# Designing a minibinder against a DUF2274 protein

An exposed β-strand beside a hydrophobic helical surface poses two chemical problems at once. The strand's backbone needs precisely aligned hydrogen-bond partners, while the nonpolar side chains nearby need a cover of complementary shape. A DUF2274 domain-containing protein from Alphaproteobacteria presented such a site, with charged residues around its rim.

Target sequence: MAKLKLGPLEDDKPVKISVELPAALHRDLIAYAEILGRESGQAVEPAKLIAPMIERFMATDRGFAKMRHAARSRSQPAGSAPPRGE

Starting minibinder, 84 residues: SFYRIEVVIPARLAVYVVYFFTKIGVRLLLKEKSIEKAKEMLRRSIKNLEKMAENPELPEESRELARKFIKRNKEELKELEEAS

Modelled complex:
């Protein structure tokens, strides 16, 4: 009937990485999480903000979009099969 | 002066997170005239990206991207070394 709807599992697999921040940036991240926690009424862990911040940045940054486009033009993305429709 | 944060994120973002936080951190350190700290941050980032480029738990596309970002960080480090 329906096939597995999972995309490439390696792309979605969570991984644990270390990120090093200057002290000033670290303090700003903590302060931002505290503000969000007060406004939402739910505690916000600063490290959990990192992925959505970067995702949003990458989705909206024109400089990065140009870099990403150039890299894809050099390599043929996806194998011979086209992306499937649902 | 460098704080290490462990982050659990989708594998597709791992290399981007390391690279872009490096760029932000270097910009901040250069504004503070902390050129030697900016160089050190680039060196730490290069080592981290080198480990990621060889990490079989990451997709091949991400490992290739890490190699490209290593080159970019090495170029910036060279510029800072020549300017200072």
């Amino acid at each position: 009937m329906a096939k597995l709807k999972l995309g490439p599992l390696e792309d979605d697999k969570p991984v644990k990485i270390s990120v090093e921040l200057p002290a000033a940036l670290h303090r700003d991240l903590i302060a931002y999480a505290e503000i969000l926690g007060r406004e939402s009424g739910q505690a916000v862990e600063p490290a959990k903000l990192i992925a959505p911040m970067i995702e949003r940045f990458m989705a909206t940054d024109r400089g990065f979009a140009k870099m990403r486009h150039a890299a894809r033009s050099r390599s043929q993305p996806a194998g011979s099969a086209p992306p499937r429709g649902e | 002066s460098f704080y290490r944060i462990e982050v659990v994120i989708p594998a597709r973002l791992a290399v981007y997170v390391v690279y872009f936080f490096t760029k932000i951190g270097v910009r901040l350190l250069l504004k503070e005239k902390s050129i030697e700290k900016a160089k050190e941050m680039l060196r730490r980032s290069i080592k981290n990206l080198e480990k990621m480029a060889e990490n079989p738990e990451l997709p091949e596309e991400s490992r290739e991207l890490a190699r490209k970002f290593i080159k970019r960080n090495k170029e910036e480090l060279k510029e800072l070394e020549e300017a200072s």

Every structure and every change in binding described here came from computation, not from measurement. Each design was made from the best one so far, called the reference, and compared with it. Mutations always refer to the binder.

## 1. V18K

Val18, in the binder's first helix, only grazed target Ile17 and Ser18. With lysine there, computed binding stayed about level, and the mutation was not kept. Lysine lay against target Ile17 and hydrogen-bonded to the Ser18 backbone, but lost packing elsewhere, including that of binder Phe21 on target Ile54, may have offset this.

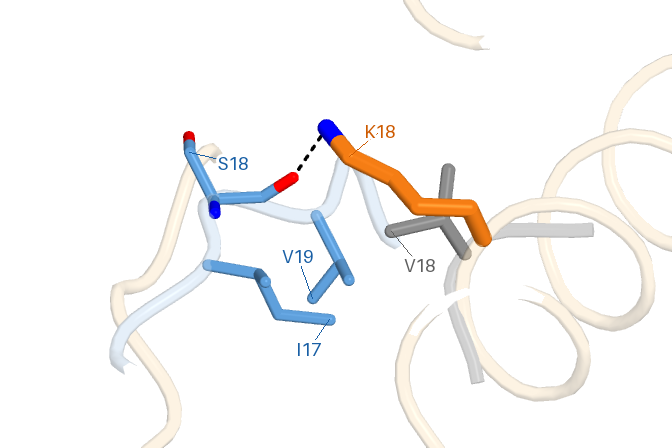
V18K, with the old side chain in gray, the new one in orange, and target Ile17, Ser18 and Val19 in blue. The close-ups each come from a single predicted structure, whose polar contacts are dashed; the discussion ignores those that don't recur across predictions.

## 2. S1F + P10Q + L13N + Y16L

Binder Ser1 made a backbone hydrogen bond with target Ala23, and binder Pro10 skimmed target Asp11 through Pro14. In the first helix, Leu13 touched target Ala51 and Glu55, and Tyr16 touched target Met58 and Phe64.

The design was predicted to bind more weakly. No reliable pose emerged, so the cause was uncertain, although polar asparagine plausibly could not replace leucine's packing.

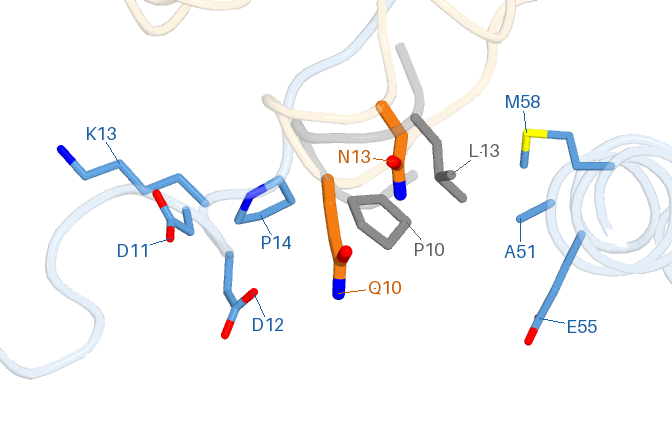
P10Q and L13N near target Asp11 through Pro14, Ala51, Glu55 and Met58.

## 3. I5V + I9D + G25I + L58A

On the binder's strand, Ile5 contacted target Leu21 and Ala47, and Ile9 contacted target Ile17 and Ala51. Binder Gly25 lay near target Pro22, and loop residue Leu58 rested on target Val15.

Computed binding fell sharply, and the binder could not be placed with confidence. Burying aspartate among nonpolar groups was a likely cost, though the mutations were not separated.

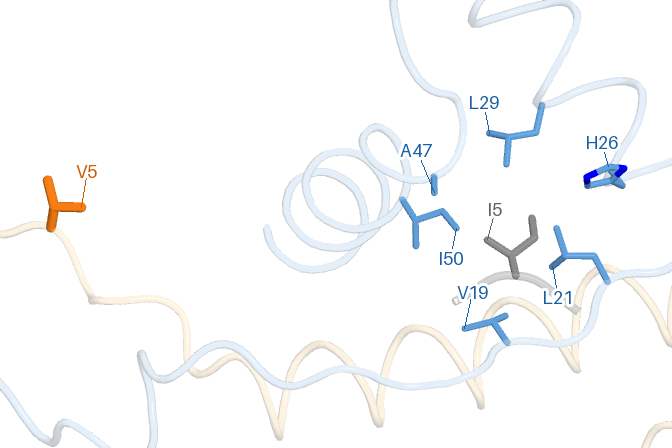
I5V, laid onto the earlier design's pose, among target Val19, Leu21, Ala47 and Ile50.

## 4. I9F

Binder Ile9 paired with the backbone of target Val15 while its side chain met Ile17 and Ala51. Phenylalanine made a poorer predicted binder. It kept those contacts and reached target Ile50, but binder Val7 lost its own contact with that residue. The ring probably fitted less well than compact isoleucine, whose β-branched shape also suits strands.

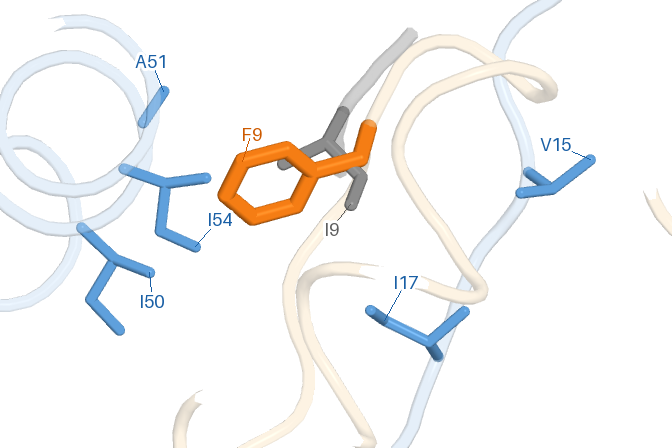
I9F beside target Val15, Ile17, Ile50, Ala51 and Ile54.

## 5. R4K

Arg4, on the binder's strand, lay across target Ser18 and Glu20. The calculation scarcely distinguished lysine from arginine, and the reference stood. Lysine touched the same residues, suggesting that either long, positive side chain could serve.

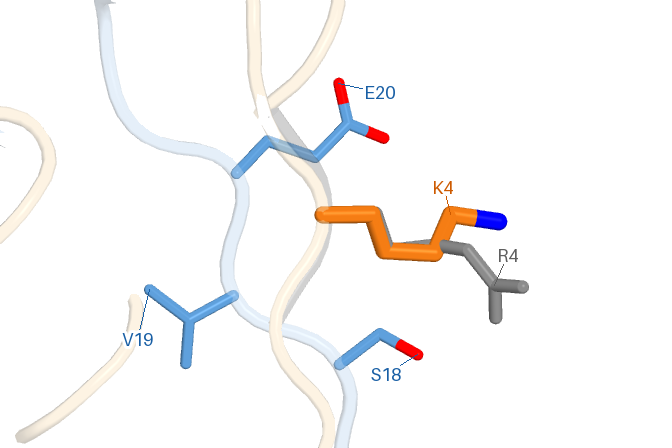
R4K opposite target Ser18, Val19 and Glu20.

## 6. F2L + A14N + Y16W + F20N

Binder Phe2 rested on target Pro22. Along the first helix, Ala14 met target Ile17, Tyr16 met target Met58 and Phe64, and Phe20 met target Phe57 and Phe64.

This combination was strongly disfavored by the calculation and gave no trustworthy pose. Placing two asparagines on a hydrophobic helix face may have been responsible, since amides are costly to bury without hydrogen-bond partners.

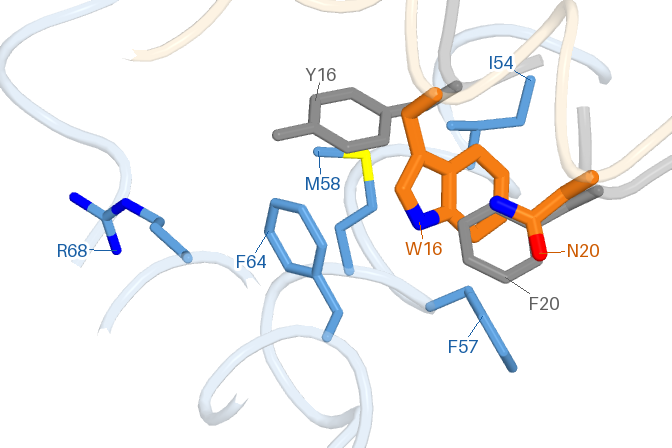
Y16W and F20N with target Ile54, Phe57, Met58, Phe64 and Arg68.

## 7. M41Y

Met41, in the binder's second helix, touched target Pro22. With tyrosine, the design was predicted to bind more tightly and became the reference. The new side chain spread over target Glu20, Leu21 and Pro22 and hydrogen-bonded to the Glu20 backbone. A side chain with a polar tip may have suited this stretch of strand better than methionine did.

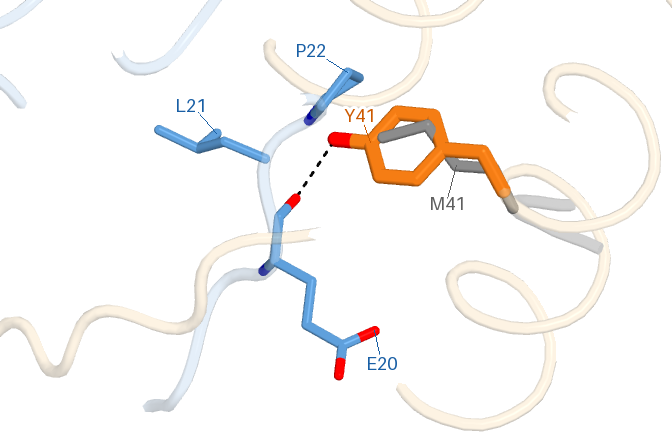
M41Y against target Glu20, Leu21 and Pro22.

## 8. Y3H + V17A + E60K

Binder Tyr3 paired with the backbone of target Leu21 and touched Ala23 and His26. First-helix Val17 contacted target Ile17, Ile50 and Ile54, while third-helix Glu60 had no lasting partner.

Computed binding went up, and all three mutations were carried forward. His3 retained tyrosine's contacts and added a hydrogen bond to target His26. Ala17 touched only target Ile54, and Lys60 brushed target Glu10. The new bond may have helped, as may the room left by alanine, since binder Leu13 now also reached target Ile54. Neither effect was isolated.

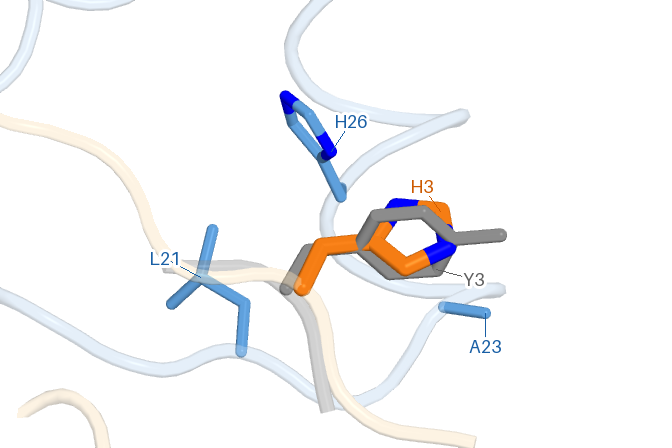
Y3H beside target Leu21, Ala23 and His26.

## 9. K68E

Lys68, in the binder's third helix, made no persistent contact with the target. Reversing its charge left predicted binding essentially unchanged, so the reference remained. Glutamate touched target Met67 but formed no salt bridge, which perhaps explained the lack of effect.

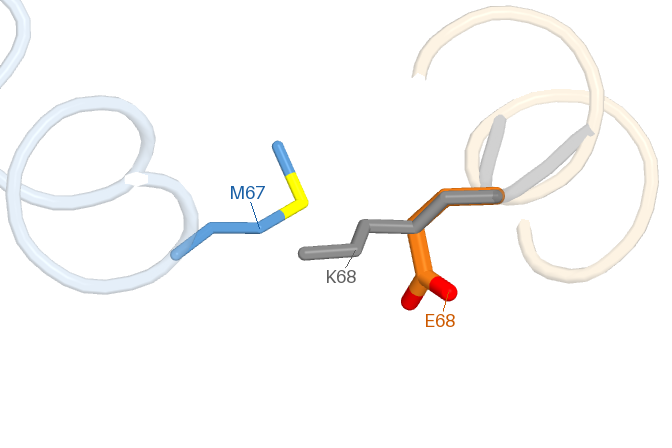
K68E near target Met67, with the old binder laid onto the new pose.

## 10. V7L + V8I + I9L

Along the binder's strand, Val7 contacted target Val19 and Ile50, Val8 skimmed target Pro14 through Lys16, and Ile9 contacted target Ile17 and Ala51.

The result was a poorer predicted binder. Backbone pairing survived, Leu7 added target Ile17 and Ala47, and Ile8 stayed peripheral, but Leu9 lost target Ile17. Moving the side-chain branch at position 9 may have spoiled the fit, even at equal size.

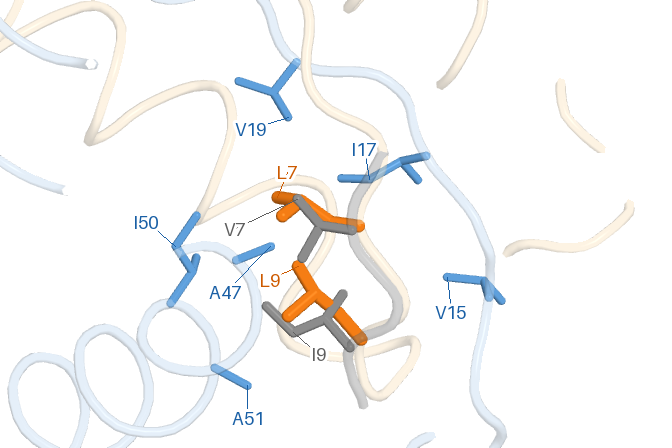
V7L and I9L facing target Ile17, Val19, Ala47, Ile50 and Ala51.

## 11. V8F + I9D + R12Y + R72Y

Binder Val8 lightly touched the target strand, and Ile9 sat against target Ile17 and Ala51. Binder Arg12 bonded to the target Asp11 backbone and formed salt bridges with Asp12 and Glu55, whereas binder Arg72 had no stable contact.

The design was predicted to bind far more weakly. Asp9 kept its backbone bond but lost the packing, and Tyr12 traded the polar links for contact with target Leu9 and Met58. Phe8 lay along the target strand, and Tyr72 remained unengaged. Losing both nonpolar burial and charge pairing probably outweighed the added aromatic contacts.

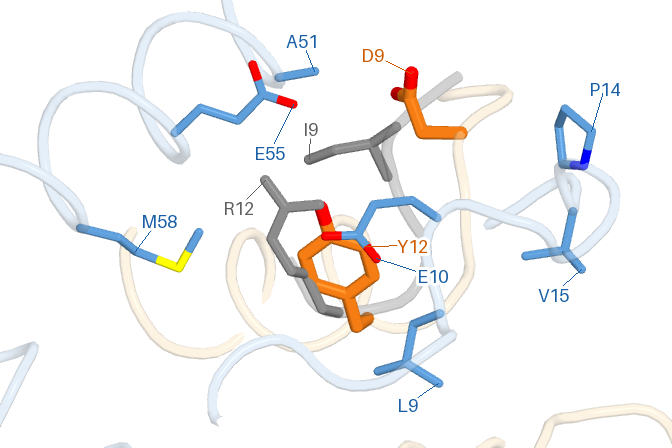
R12Y and I9D with target Leu9, Val15, Ala51, Glu55 and Met58.

## 12. V7I + I9F + Y41I

Binder Val7 met target Val19 and Ile50, Ile9 met target Ile17 and Ala51, and Tyr41 covered target Glu20 through Pro22.

Computed binding dropped steeply. Ile7 kept valine's partners, but Ile41 lost the hydrogen bond and touched only target Pro22. Phe9 extended to target Ile50 and Ile54, while binder Leu13 and Ala17 lost hold of the latter. The ring, already unfavorable alone, may have displaced the first helix.

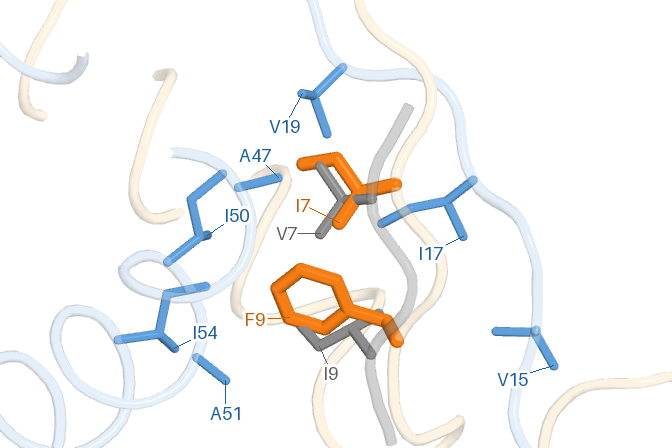
I9F and V7I among target Ile17, Val19, Ile50, Ala51 and Ile54.

## 13. H3F + I9M + L13A + Y16F

Binder His3 hydrogen-bonded to target His26, and Ile9 touched target Ile17 and Ala51. Binder Leu13 spanned target Ile54, Glu55 and Met58, the last shared with binder Tyr16.

The calculation disfavored this set. Met9 kept isoleucine's partners and Phe16 added target Phe57, but Phe3 lacked the side-chain hydrogen bond and Ala13 hardly reached the target helix. Either loss could have contributed.

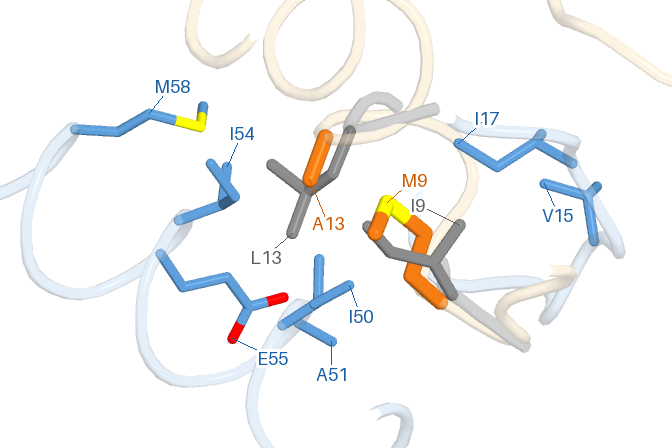
I9M and L13A near target Ile17, Ala51, Ile54, Glu55 and Met58.

## 14. I9M + A11D + F20L + L28Y

Binder Ile9 contacted target Ile17 and Ala51. In the first helix, Ala11 touched target Val15, Phe20 touched target Ile54 and Phe57, and Leu28 touched target Leu25.

Predicted binding weakened. Met9 exchanged target Ala51 for Ile50, Leu20 kept the ring's partners, and Tyr28 gained a hydrogen bond to target Asp28. Asp11, however, sat close to target Asp12, and binder Arg12 lost its backbone bond to the target. Repulsion between the aspartates was one plausible cause.

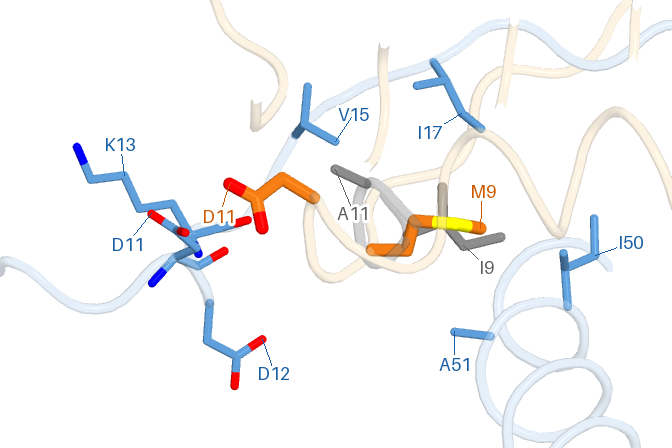
I9M and A11D with target Asp11, Asp12, Lys13, Val15, Ile17 and Ile50.

## 15. V7L + V8I + Y16P + K68E

Binder Val7 contacted target Val19 and Ile50, Val8 grazed the target strand, Tyr16 leaned on target Met58, and Lys68 had no regular partner.

This design was a better predicted binder and became the reference. Leu7 met target Ile17 and Ile50, while Ile8 stayed marginal. Pro16 touched target Met58 and Phe64, and Glu68 lay against target Ala70 and Ala71 with a salt bridge to Arg74.

K68E alone had been neutral, and V7L + V8I had been disfavored alongside I9L. Proline, which often bends helices, may have adjusted the fit so that these changes became useful, but no single mutation could be credited.

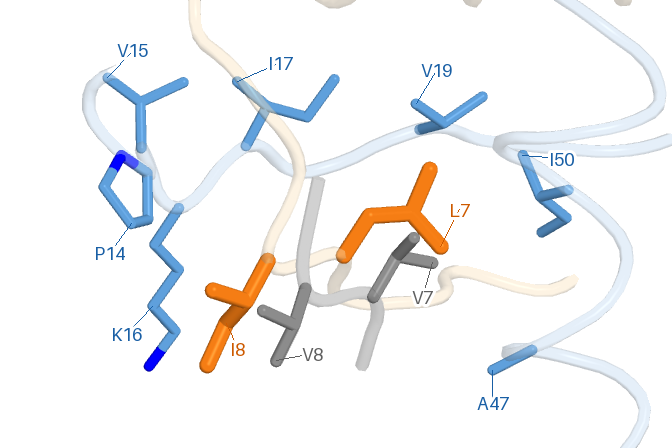
V7L and V8I beside target Pro14 through Ile17, Val19 and Ile50.

## 16. L13F + A14V + P59L

Binder Leu13 nestled among target Ala51, Ile54, Glu55 and Met58. Its neighbor Ala14 faced target Ile17, and loop residue Pro59 touched target Asp11.

Computed binding went down greatly. Val14 and Leu59 kept the same partners, but Phe13 lost target Ala51 and Met58, and binder Arg12 lost its salt bridge to target Glu55. Extra bulk at adjacent positions probably kept the helix from seating closely.

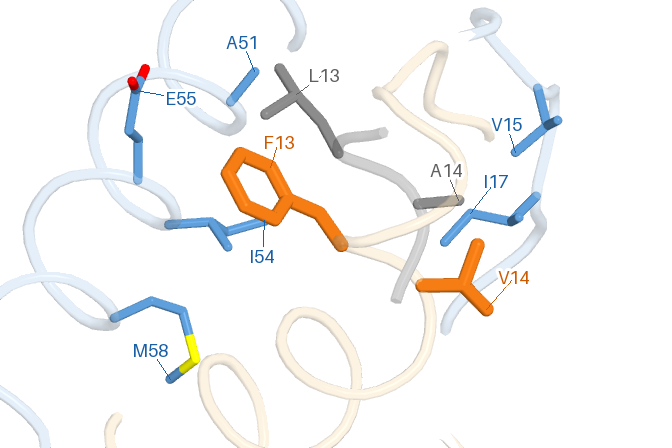
L13F and A14V facing target Ile17, Ala51, Ile54, Glu55 and Met58.

## 17. F20I

Phe20, on the binder's first helix, covered target Met53, Ile54 and Phe57. The isoleucine design was predicted to bind more weakly. Its shorter side chain no longer reached target Met53, and binder Tyr19 lost contact with target Phe57. This patch apparently suited a broad aromatic ring better than a branched aliphatic group.

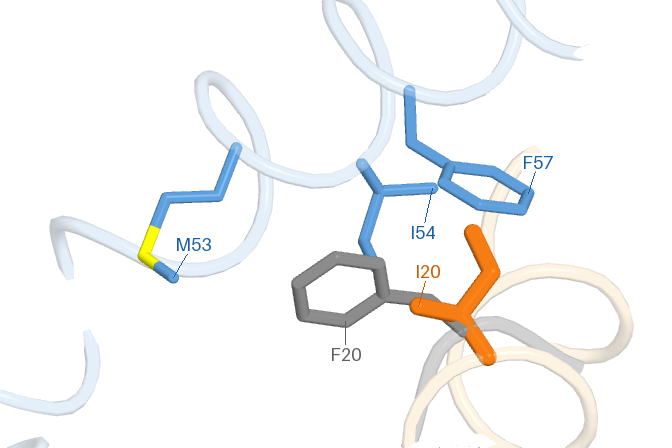
F20I against target Met53, Ile54 and Phe57.

## 18. A17R + F21M + E64D

Binder Ala17 touched target Ile54, Phe21 bridged target Val19, Leu21 and Ile50, and third-helix Glu64 touched target Ala71.

The combination was disfavored by the calculation. Arg17 extended among target Ile17, Ala51 and Ile54, Met21 exchanged target Val19 for Met53, and Asp64 lost steady contact. An unpaired charge in nonpolar surroundings was a likely penalty, possibly compounded by removal of the ring.

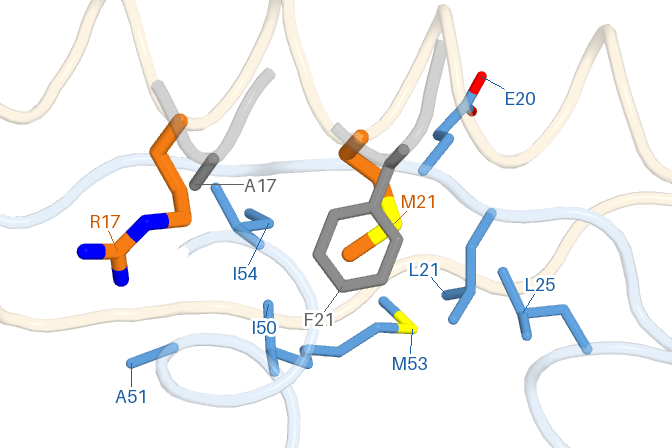
F21M and A17R among target Leu21, Ile50, Ala51, Met53 and Ile54.

## 19. Y41Q

Binder Tyr41 lay over target Glu20 through Pro22 and bonded to the Glu20 backbone. With glutamine, computed binding was about the same, and the reference kept tyrosine. Glutamine only brushed target Glu20, so the local contacts did not explain the result. Tyrosine's hydrogen bond seemed dispensable in this background.

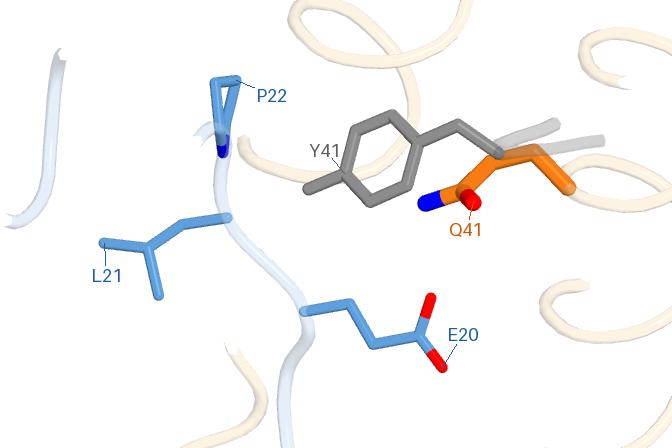
Y41Q beside target Glu20, Leu21 and Pro22.

## What the predictions favored

Design 15 was the best overall and was predicted to bind far more tightly than the start. It carried Y3H + V7L + V8I + Y16P + V17A + M41Y + E60K + K68E.

Final sequence: SFHRIELIIPARLAVPAVYFFTKIGVRLLLKEKSIEKAKEYLRRSIKNLEKMAENPELPKESRELAREFIKRNKEELKELEEAS

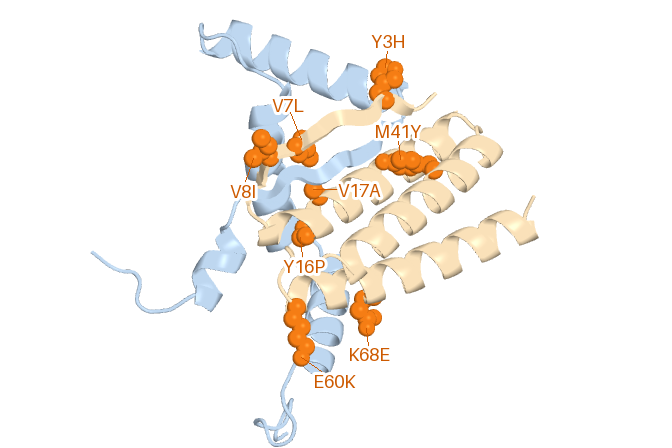
The final complex, with the target in pale blue, the binder in pale orange and side chains that differ from the start as orange spheres.

The predictions favored a binder strand whose positions 3, 5, 7 and 9 paired with the backbone of target Leu21, Val19, Ile17 and Val15. Aliphatic side chains at 5, 7 and 9 covered the adjoining nonpolar surface. Isoleucine was preferred at 9: every design replacing it fared worse, although only phenylalanine was tested alone.

On the binder's first helix, the favored pattern was leucine at 13, small residues at 14 and 17, and aromatic rings at 20 and 21, with the most direct evidence for Phe20. At 41, tyrosine was favored over methionine, and glutamine later did about as well. Binder His3, Pro16 and Glu68 belonged to favored combinations, without proof of individual benefit.

Charges fitted at the rim, where binder Arg12 paired with target Asp12 and Glu55, and binder Glu68 with target Arg74. The calculations, mostly on combined mutations, argued against polar or charged groups on the hydrophobic face, extra bulk at binder positions 9, 13 and 14, and an acidic side chain next to target Asp12.